The target was the CRISPR system Cms protein Csm2, from Pseudomonadota: MNGSHSSSGGTVKSPADDIFKRIRFGEQLDPDLFDGVAKDVAKSLNNKNTNKPTQLRRFYDEICLWAEKVAVEEGRFEEYIPFIRMMNAKAAYAKGRNNLVDDGFVKLMNHCLGQVKDAKSMGRFKLFMEAVMGFYKELRPKDS

The starting design was a 78-residue minibinder: SREEVKEAVRRFKEEAPYMTAREIRAKSSDILIKVYALAGEKAAIAYLEEWGKVDEYNDESYRRFAHNISDRFLELLG

Here is the predicted structure of the unmutated complex.
């Protein structure tokens, strides 16, 4: 009984949906969030000829910049959140340009950004992606 | 104020040729926030259109981005 993933990756029903349910940045964090969950996400992104580490690093660098900015200026979070969420549009542009990133990455960004509600959750998003990037480097050491 | 934001855009345009891609990414975000406060969604649309042209494997494309978006922002601000 397994037709669980959509081969196109453009639908809601995919194996990545089960992984995404474990990505939660509020209240009590899953003990495995920055470990097993991040590792599984890194594996799900490892598609040859897309999601090169250099592409993902540009998004990670932007996530770090926003995490620092909102941590220093917590009172301005509501002013910044539309521009933080603009990373979804940037991911869509990267996908549209010869699949520099794939649907899995776009959906991951959408899921994570949808949970950013304040400086604290933004910081957790940054820590999560840091773990993902660390595991991803192990999976694709020559593609950086 | 509008004039202060216009001056910030002009300075960004003048300095961007001497910036790294990382510096351009960071500074252009700060500039967008300021321009958006005055020009609204037209600023965000212009920004995303020019961002979509950036070749992320070519640092010089970031300098073209900075030049072009600065001109578009100044146009929006009058």
């Amino acid at each position: 009984m397994n037709g669980s993933h959509s081969s196109s990756g453009g639908t809601v029903k995919s194996p990545a949906d089960d992984i995404f349910k474990r990505i939660r940045f509020g209240e009590q964090l899953d003990p495995d969030l920055f470990d097993g969950v991040a590792k599984d996400v890194a594996k799900s992104l490892n598609n040859k000829n897309t999601n090169k580490p250099t592409q993902l690093r540009r998004f990670y660098d932007e996530i770090c910049l926003w995490a620092e900015k909102v941590a220093v200026e917590e009172g301005r979070f509501e002013e910044y959140i539309p521009f933080i969420r603009m990373m979804n549009a940037k991911a869509a542009y990267a996908k549209g340009r010869n699949n520099l990133v794939d649907d899995g990455f776009v959906k991951l960004m959408n899921h994570c950004l949808g949970q950013v509600k304040d400086a604290k959750s933004m910081g957790r998003f940054k820590l999560f992606m840091e773990a993902v990037m660390g595991f991803y480097k192990e999976l694709r050491p020559k593609d950086s | 104020s509008r004039e202060e934001v216009k001056e910030a855009v002009r300075r960004f345009k003048e300095e961007a040729p001497y910036m790294t891609a990382r510096e351009i990414r960071a500074k252009s975000s700060d500039i967008l926030i300021k321009v958006y406060a005055l020009a609204g969604e037209k600023a965000a649309i212009a920004y995303l259109e020019e961002w979509g042209k950036v070749d992320e494997y070519n640092d010089e494309s970031y300098r073209r981005f900075a030049h072009n978006i600065s001109d578009r922002f100044l146009e929006l601000l009058g």

The site on Csm2 was mostly helical. Its nonpolar side chains included Leu65, Trp66, Phe83, Met86 and Tyr93, with acidic Asp61 and Glu62 and basic Arg58, Lys69, Lys90 and Arg97 among them. The binder faced it mainly with helices 2 and 3 and the loop after helix 3. Every structure and outcome here was predicted by computer, and none was measured in an assay.

Each mutant was made from, and compared with, the best design so far, called the baseline. Its edits were kept only if it improved on that baseline.

## Mutant 1: position 47

Histidine in place of Tyr47, in the binder's helix 3, was predicted to be helpful. Like tyrosine, the smaller ring touched the target's Met86 and hydrogen-bonded to its Lys90, but it no longer lay against that lysine. Elsewhere, binder Ser29 reached target Trp66, and binder Trp51 gained a backbone hydrogen bond with target Arg58. A compact polar ring may have let the helices settle differently. His47 entered the baseline.

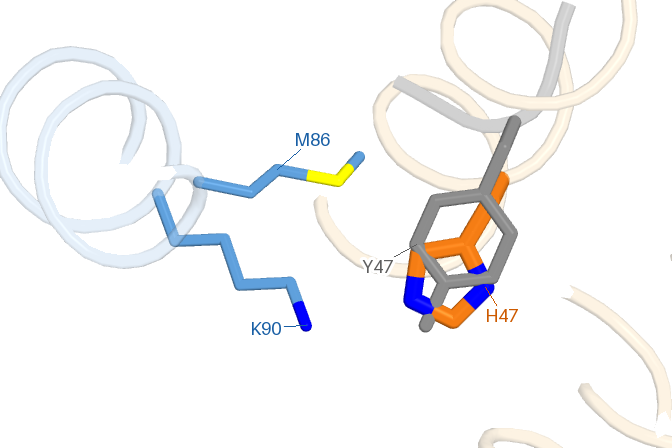
Histidine in place of Tyr47 near target Met86 and Lys90, with the old side chain gray, the new one orange and the target's residues blue. In every panel, a dashed line is a polar contact in that particular model; only those that persist from model to model count as bonds in the text.

## Mutant 2: positions 32 and 52

Phenylalanine in place of Leu32 (helix 2), with alanine in place of Gly52 (helix 3), was predicted to be harmful. Phe32 added target Met86 to leucine's contact with Phe83, while Ala52 kept the backbone hydrogen bond to target Arg97 and reached Tyr93. However, binder His47 and Leu48 lost their contacts with target Met86 and Ala89, respectively. The added bulk may have displaced its neighbors.

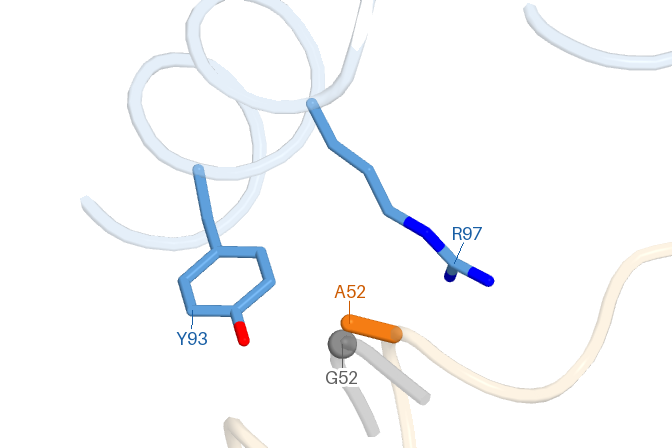
Alanine in place of Gly52, with target Tyr93 and Arg97.

## Mutant 3: positions 29 and 57

Methionine in place of Ser29 (helix 2) and asparagine in place of Tyr57 (loop) were together predicted to be harmful. Met29 touched target Trp66, as serine had. Tyr57 had rested against target Arg58 and hydrogen-bonded to Asp61, whereas the shorter asparagine made no lasting contact. Binder His47 also lost its hydrogen bond to target Lys90. Either edit could have been responsible.

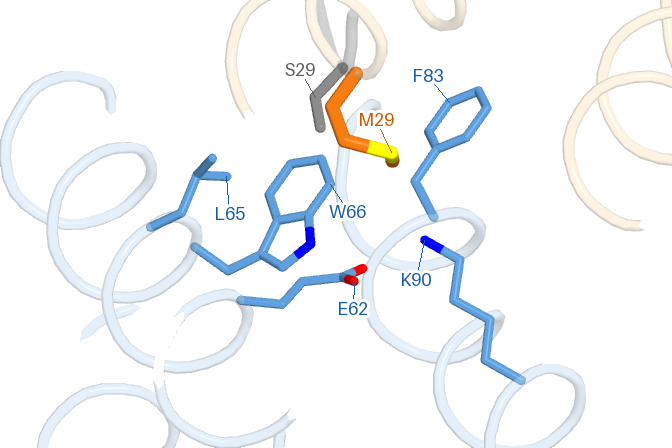
Methionine in place of Ser29, with target Glu62, Leu65, Trp66, Phe83 and Lys90.

## Mutant 4: positions 30 and 36

Tyrosine in place of Asp30 and leucine in place of Tyr36, both in helix 2, were predicted to be very harmful. Asp30 had formed a salt bridge with target Lys69, and Tyr36 had leaned on target Phe83. The mutant could not be placed reliably on the target. It had given up both a charge pair and an aromatic contact, and their costs could not be separated.

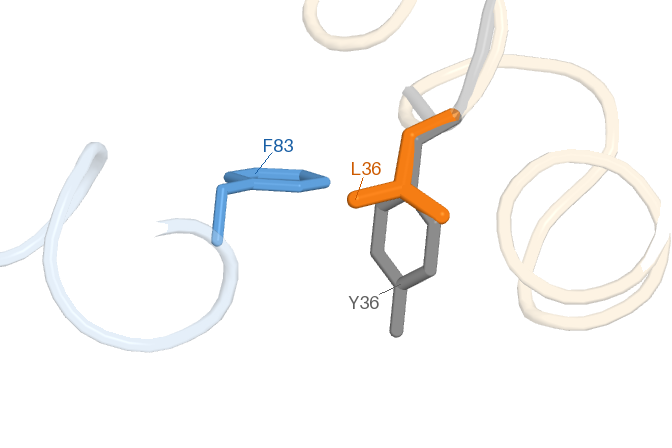
Leucine in place of Tyr36 near target Phe83, with the mutant laid onto the baseline's pose.

## Mutant 5: position 22

Glutamate in place of Arg22, in helix 2, was predicted to do great harm. Arg22 had no persistent target contact in the baseline, yet the mutant had no dependable binding pose, so lost contacts did not explain the result. Repulsion was a plausible cause: this position had paired with target Asp61 in the starting design, and target Glu68 lay nearby.

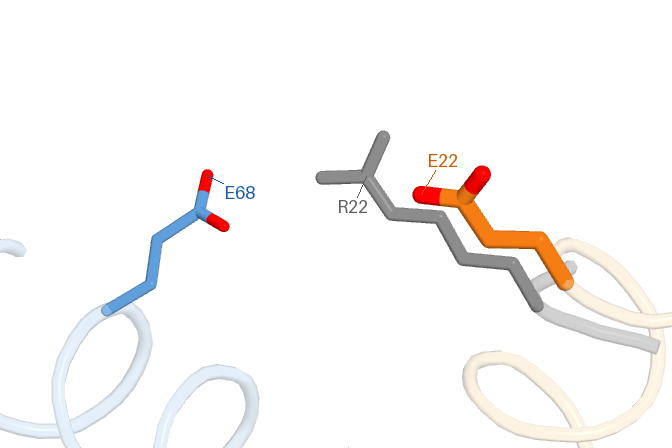
Glutamate in place of Arg22, with target Glu68.

## Mutant 6: position 32

Arginine in place of Leu32 was predicted to be severely harmful. Leucine had sat against target Phe83, and with arginine the binder's position became uncertain. A long, charged side chain probably fitted poorly on this nonpolar patch, where it would be partly shielded from water.

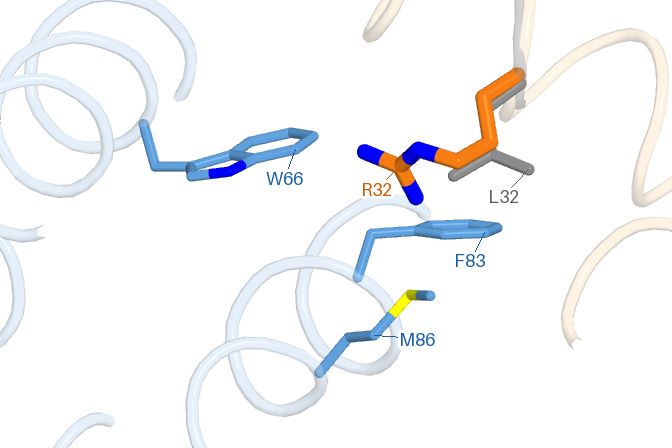
Arginine in place of Leu32 near target Trp66, Phe83 and Met86, with the mutant laid onto the baseline's pose.

## Mutant 7: position 29

On its own, methionine in place of Ser29 was predicted to be very harmful. It kept the contact with target Trp66 and added Glu62, but binder Trp51 lost its backbone hydrogen bond with target Arg58 and its contact with Phe59. The longer side chain may have shifted the binder. Why the harm was milder alongside Asn57 in mutant 3 was unclear.

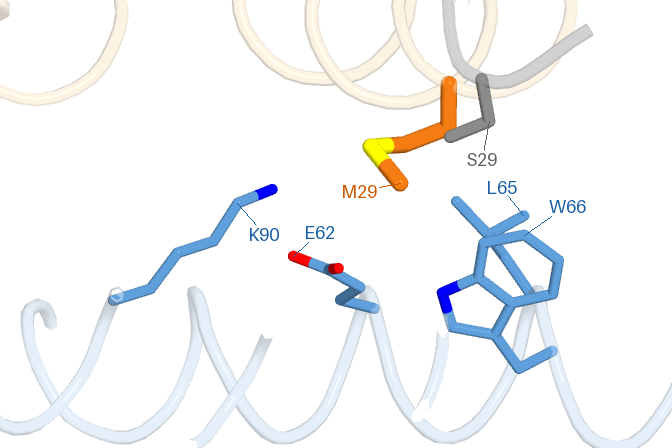
Methionine in place of Ser29, with target Glu62, Leu65, Trp66 and Lys90.

## Mutant 8: position 32

Phenylalanine in place of Leu32, this time alone, was predicted to be strongly harmful. Where leucine had fitted against target Phe83, the ring left the binder without a trustworthy pose. Nonpolar character was evidently not enough, and since arginine and phenylalanine are both larger than leucine, space was probably limited. Ala52 had apparently softened the harm in mutant 2.

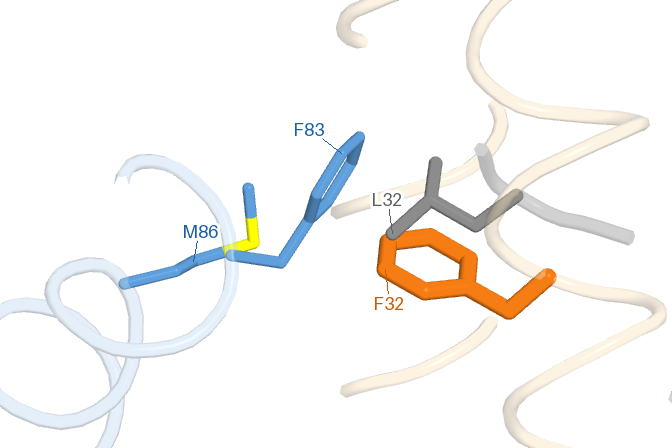
Phenylalanine in place of Leu32, with target Phe83 and Met86.

## Mutant 9: positions 29 and 54

Asparagine in place of Ser29, with isoleucine in place of Val54 in the loop, was predicted to be helpful. Asn29 stayed against target Trp66. Ile54 kept valine's contact with target Arg58 and added a backbone hydrogen bond to it, while binder Ala26 met target Leu65. A short polar residue may have suited position 29 better than methionine, although this pair did not isolate either edit. Both joined the baseline.

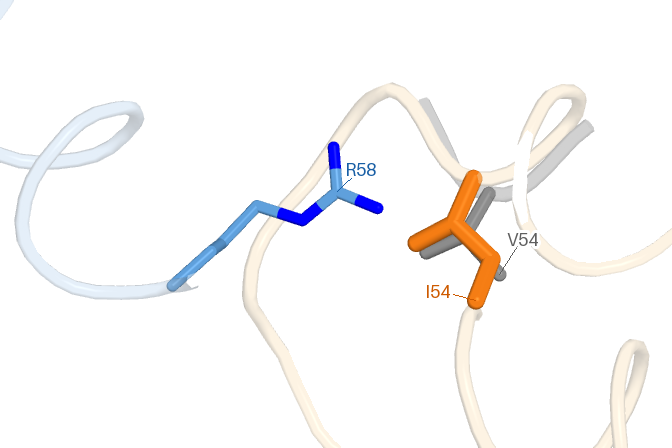
Isoleucine in place of Val54, with target Arg58.

## Mutant 10: position 54

Threonine in place of Ile54 was predicted to be harmless, with no real gain. It lost isoleucine's close fit against target Arg58 but retained the backbone hydrogen bond, which suggested that the nonpolar contact mattered little. Ile54 stayed.

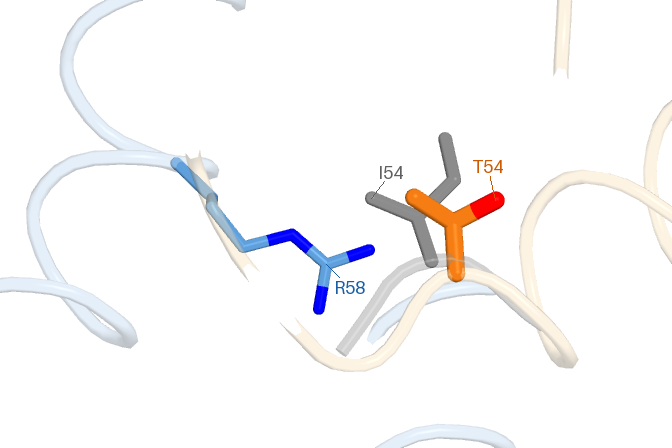
Threonine in place of Ile54, with target Arg58.

## Mutant 11: positions 30 and 57

Glutamate in place of Asp30, combined with tryptophan in place of Tyr57, was predicted to be harmful. Despite having the same charge, Glu30 only grazed target Lys69, and the salt bridge was gone. Trp57 remained against target Arg58 but traded tyrosine's contacts with Arg57 and Asp61 for a hydrogen bond to Gln55. Side-chain length and shape may have mattered at either position.

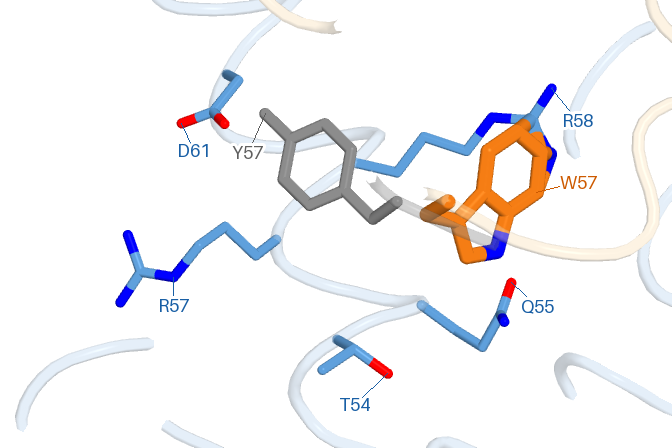
Tryptophan in place of Tyr57, with target Thr54, Gln55, Arg57, Arg58 and Asp61.

## Mutant 12: position 55

Glutamate in place of Asp55, in the loop, was predicted to make little difference. Aspartate had only brushed target Gln55, whereas glutamate made a backbone hydrogen bond with it and a salt bridge with target Arg97. Salt bridges open to water often contribute little, which may explain why nothing was gained.

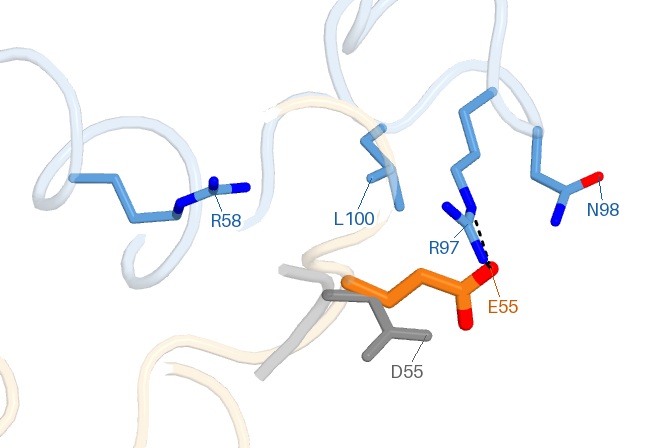
Glutamate in place of Asp55, with target Arg58, Arg97, Asn98 and Leu100.

## Mutant 13: position 51

Aspartate in place of Trp51, in helix 3, was predicted to be harmless. Tryptophan had lain against target Arg58, Phe59 and Lys90. Aspartate lost Phe59, kept Lys90 and formed a salt bridge and a backbone hydrogen bond with Arg58. Between these basic residues, a negative charge may have compensated for the missing ring. The baseline kept Trp51.

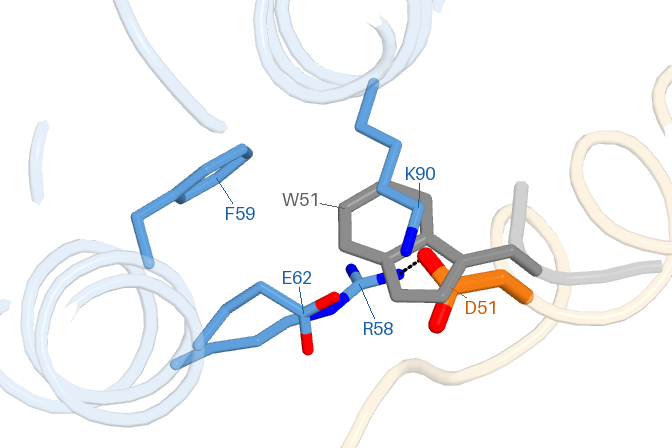
Aspartate in place of Trp51, with target Arg58, Phe59, Glu62 and Lys90.

## Mutant 14: position 44

Serine in place of Ala44, in helix 3, was predicted to be harmful. Serine made fuller contact with target Met86 than alanine had, but binder Leu48 lost that methionine and binder His47 lost its hydrogen bond to target Lys90. A hydroxyl probably suited this nonpolar spot poorly, and serine also favors helices less than alanine does.

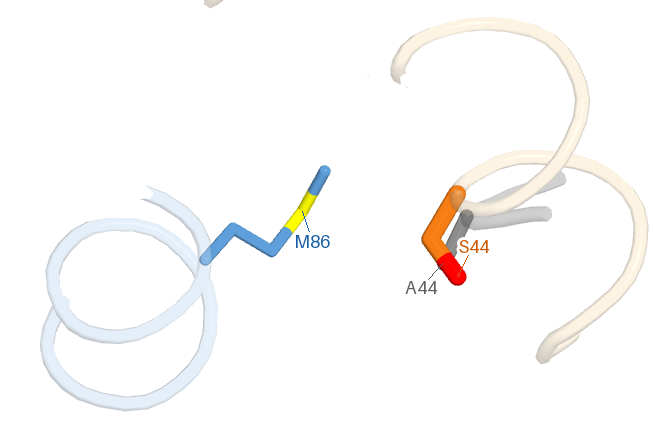
Serine in place of Ala44, with target Met86.

## Mutant 15: positions 25 and 51

Methionine in place of Arg25 (helix 2) and tyrosine in place of Trp51 were predicted to be very helpful. Arg25 had formed a salt bridge with target Asp61 and touched Leu65. Met25 gave up the charge pair and lay along target Asp61, Glu62 and Leu65. Tyr51 lost target Phe59, stayed against Arg58 and Lys90, and hydrogen-bonded to Arg58.

Binder Asn29 also gained hydrogen bonds to target Glu62 and Lys90, while binder His47 lost its own to that lysine. Methionine's flexible, uncharged chain may have allowed a closer fit, but the credit belonged to the pair. Both edits were carried forward.

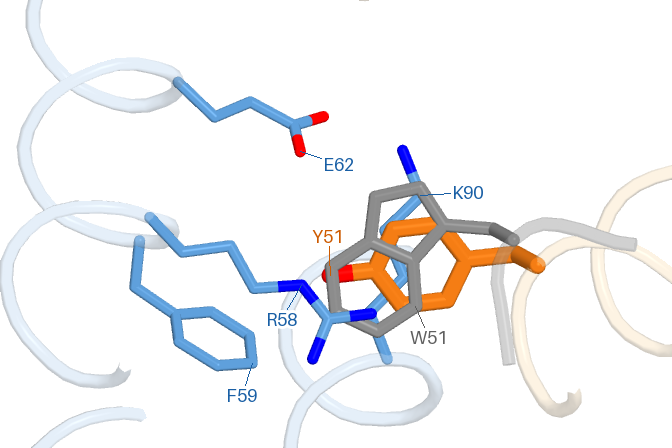
Tyrosine in place of Trp51, with target Arg58, Phe59, Glu62 and Lys90.

## Mutant 16: positions 47 and 54

Aspartate in place of His47, with leucine in place of Ile54, was predicted to be harmless but no improvement. His47 by now only skimmed target Met86 and Lys90, as did Asp47. Leu54 lost the backbone hydrogen bond to target Arg58 and most of the contact, while binder Met25 and Tyr62 came to rest against that arginine. Neither edited position appeared essential in this baseline.

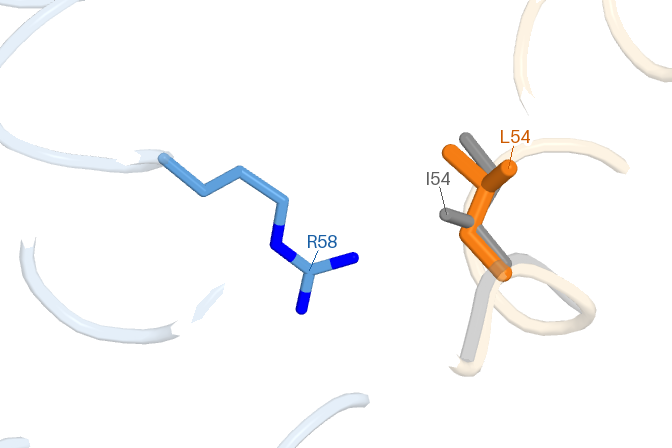
Leucine in place of Ile54, with target Arg58.

## Mutant 17: position 54

Valine in place of Ile54, restoring the original residue, was predicted to be neutral. Valine kept both the contact and the backbone hydrogen bond with target Arg58. This pointed toward Asn29 as the useful edit in mutant 9, although the baseline had changed since then.

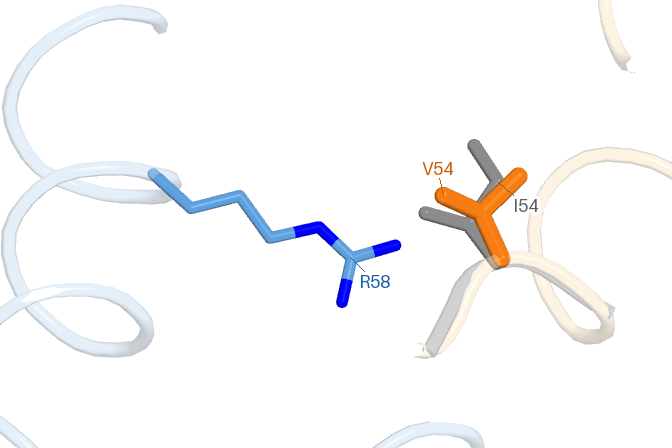
Valine in place of Ile54, with target Arg58.

## Mutant 18: positions 49 and 51

Methionine in place of Glu49 (helix 3) and tryptophan in place of Tyr51 were predicted to be harmless, leaving the baseline unchanged. Either residue at position 49 hardly reached target Tyr93. Trp51 regained target Phe59 and lost the hydrogen bond to Arg58. That hinted that Met25 had supplied much of the gain in mutant 15, though Met49 clouded the comparison.

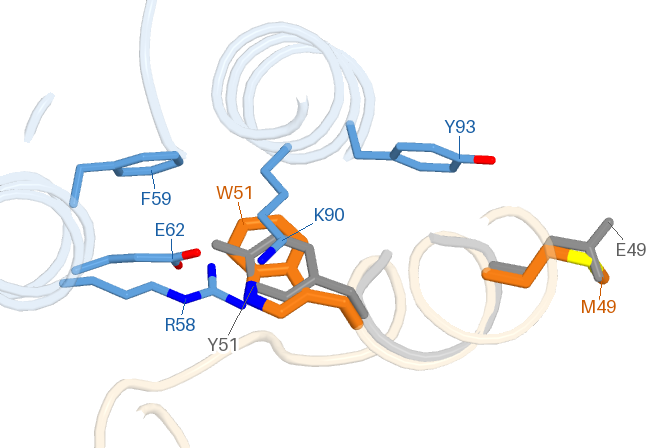
Tryptophan in place of Tyr51 and methionine in place of Glu49, with target Arg58, Phe59, Glu62, Lys90 and Tyr93.

## Mutant 19: position 48

Valine in place of Leu48, in helix 3, was predicted to have little effect. It kept target Ala89 and Tyr93 but lost Met86, and binder Tyr51 lost its hold on target Arg58. A smaller nonpolar side chain was apparently sufficient here. Leu48 remained.

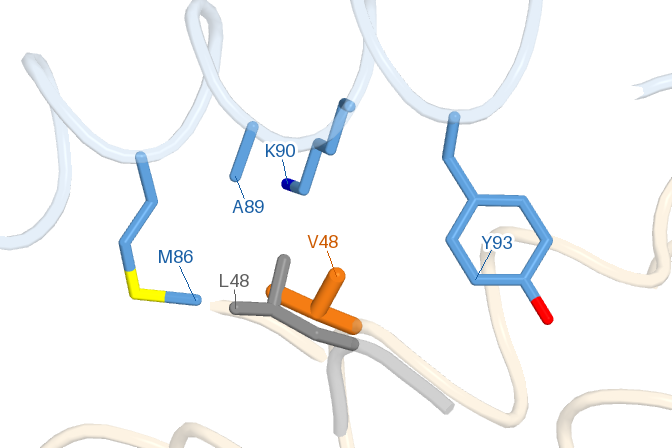
Valine in place of Leu48, with target Met86, Ala89, Lys90 and Tyr93.

## The resulting design

The best design overall was mutant 15: SREEVKEAVRRFKEEAPYMTAREIMAKSNDILIKVYALAGEKAAIAHLEEYGKIDEYNDESYRRFAHNISDRFLELLG

It differed from the start by Met25, Asn29, His47, Tyr51 and Ile54. It was predicted to be a far better binder, and its interface was modelled with confidence.

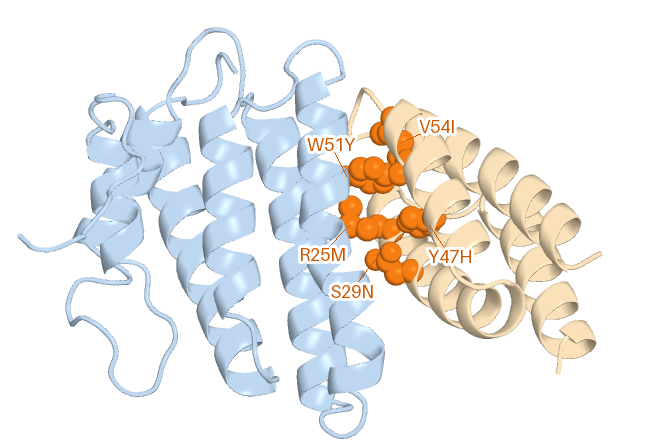
The whole final complex, with the target pale blue, the binder pale orange and the side chains that differ from the start as orange spheres.

The predictions favored a nonpolar center of modest side chains: binder Leu32 against target Phe83 and Met86, Ala44 against Met86, and leucine or valine at position 48 against Ala89 and Tyr93. Binder Ile33, never edited, lay against target Trp66, Tyr80 and Phe83. Beside this center they favored Met25 along target Asp61, Glu62 and Leu65, together with a short polar Asn29 bridging target Glu62 and Lys90.

They also supported keeping binder Asp30 for target Lys69, Tyr36 for Phe83 and Tyr57 for Arg58 and Asp61, though these were only changed in paired edits. Binder positions 47, 49, 51, 54 and 55 were more tolerant. The changes to avoid, on these predictions, were glutamate at binder position 22, methionine at 29, arginine or phenylalanine at 32, and serine at 44.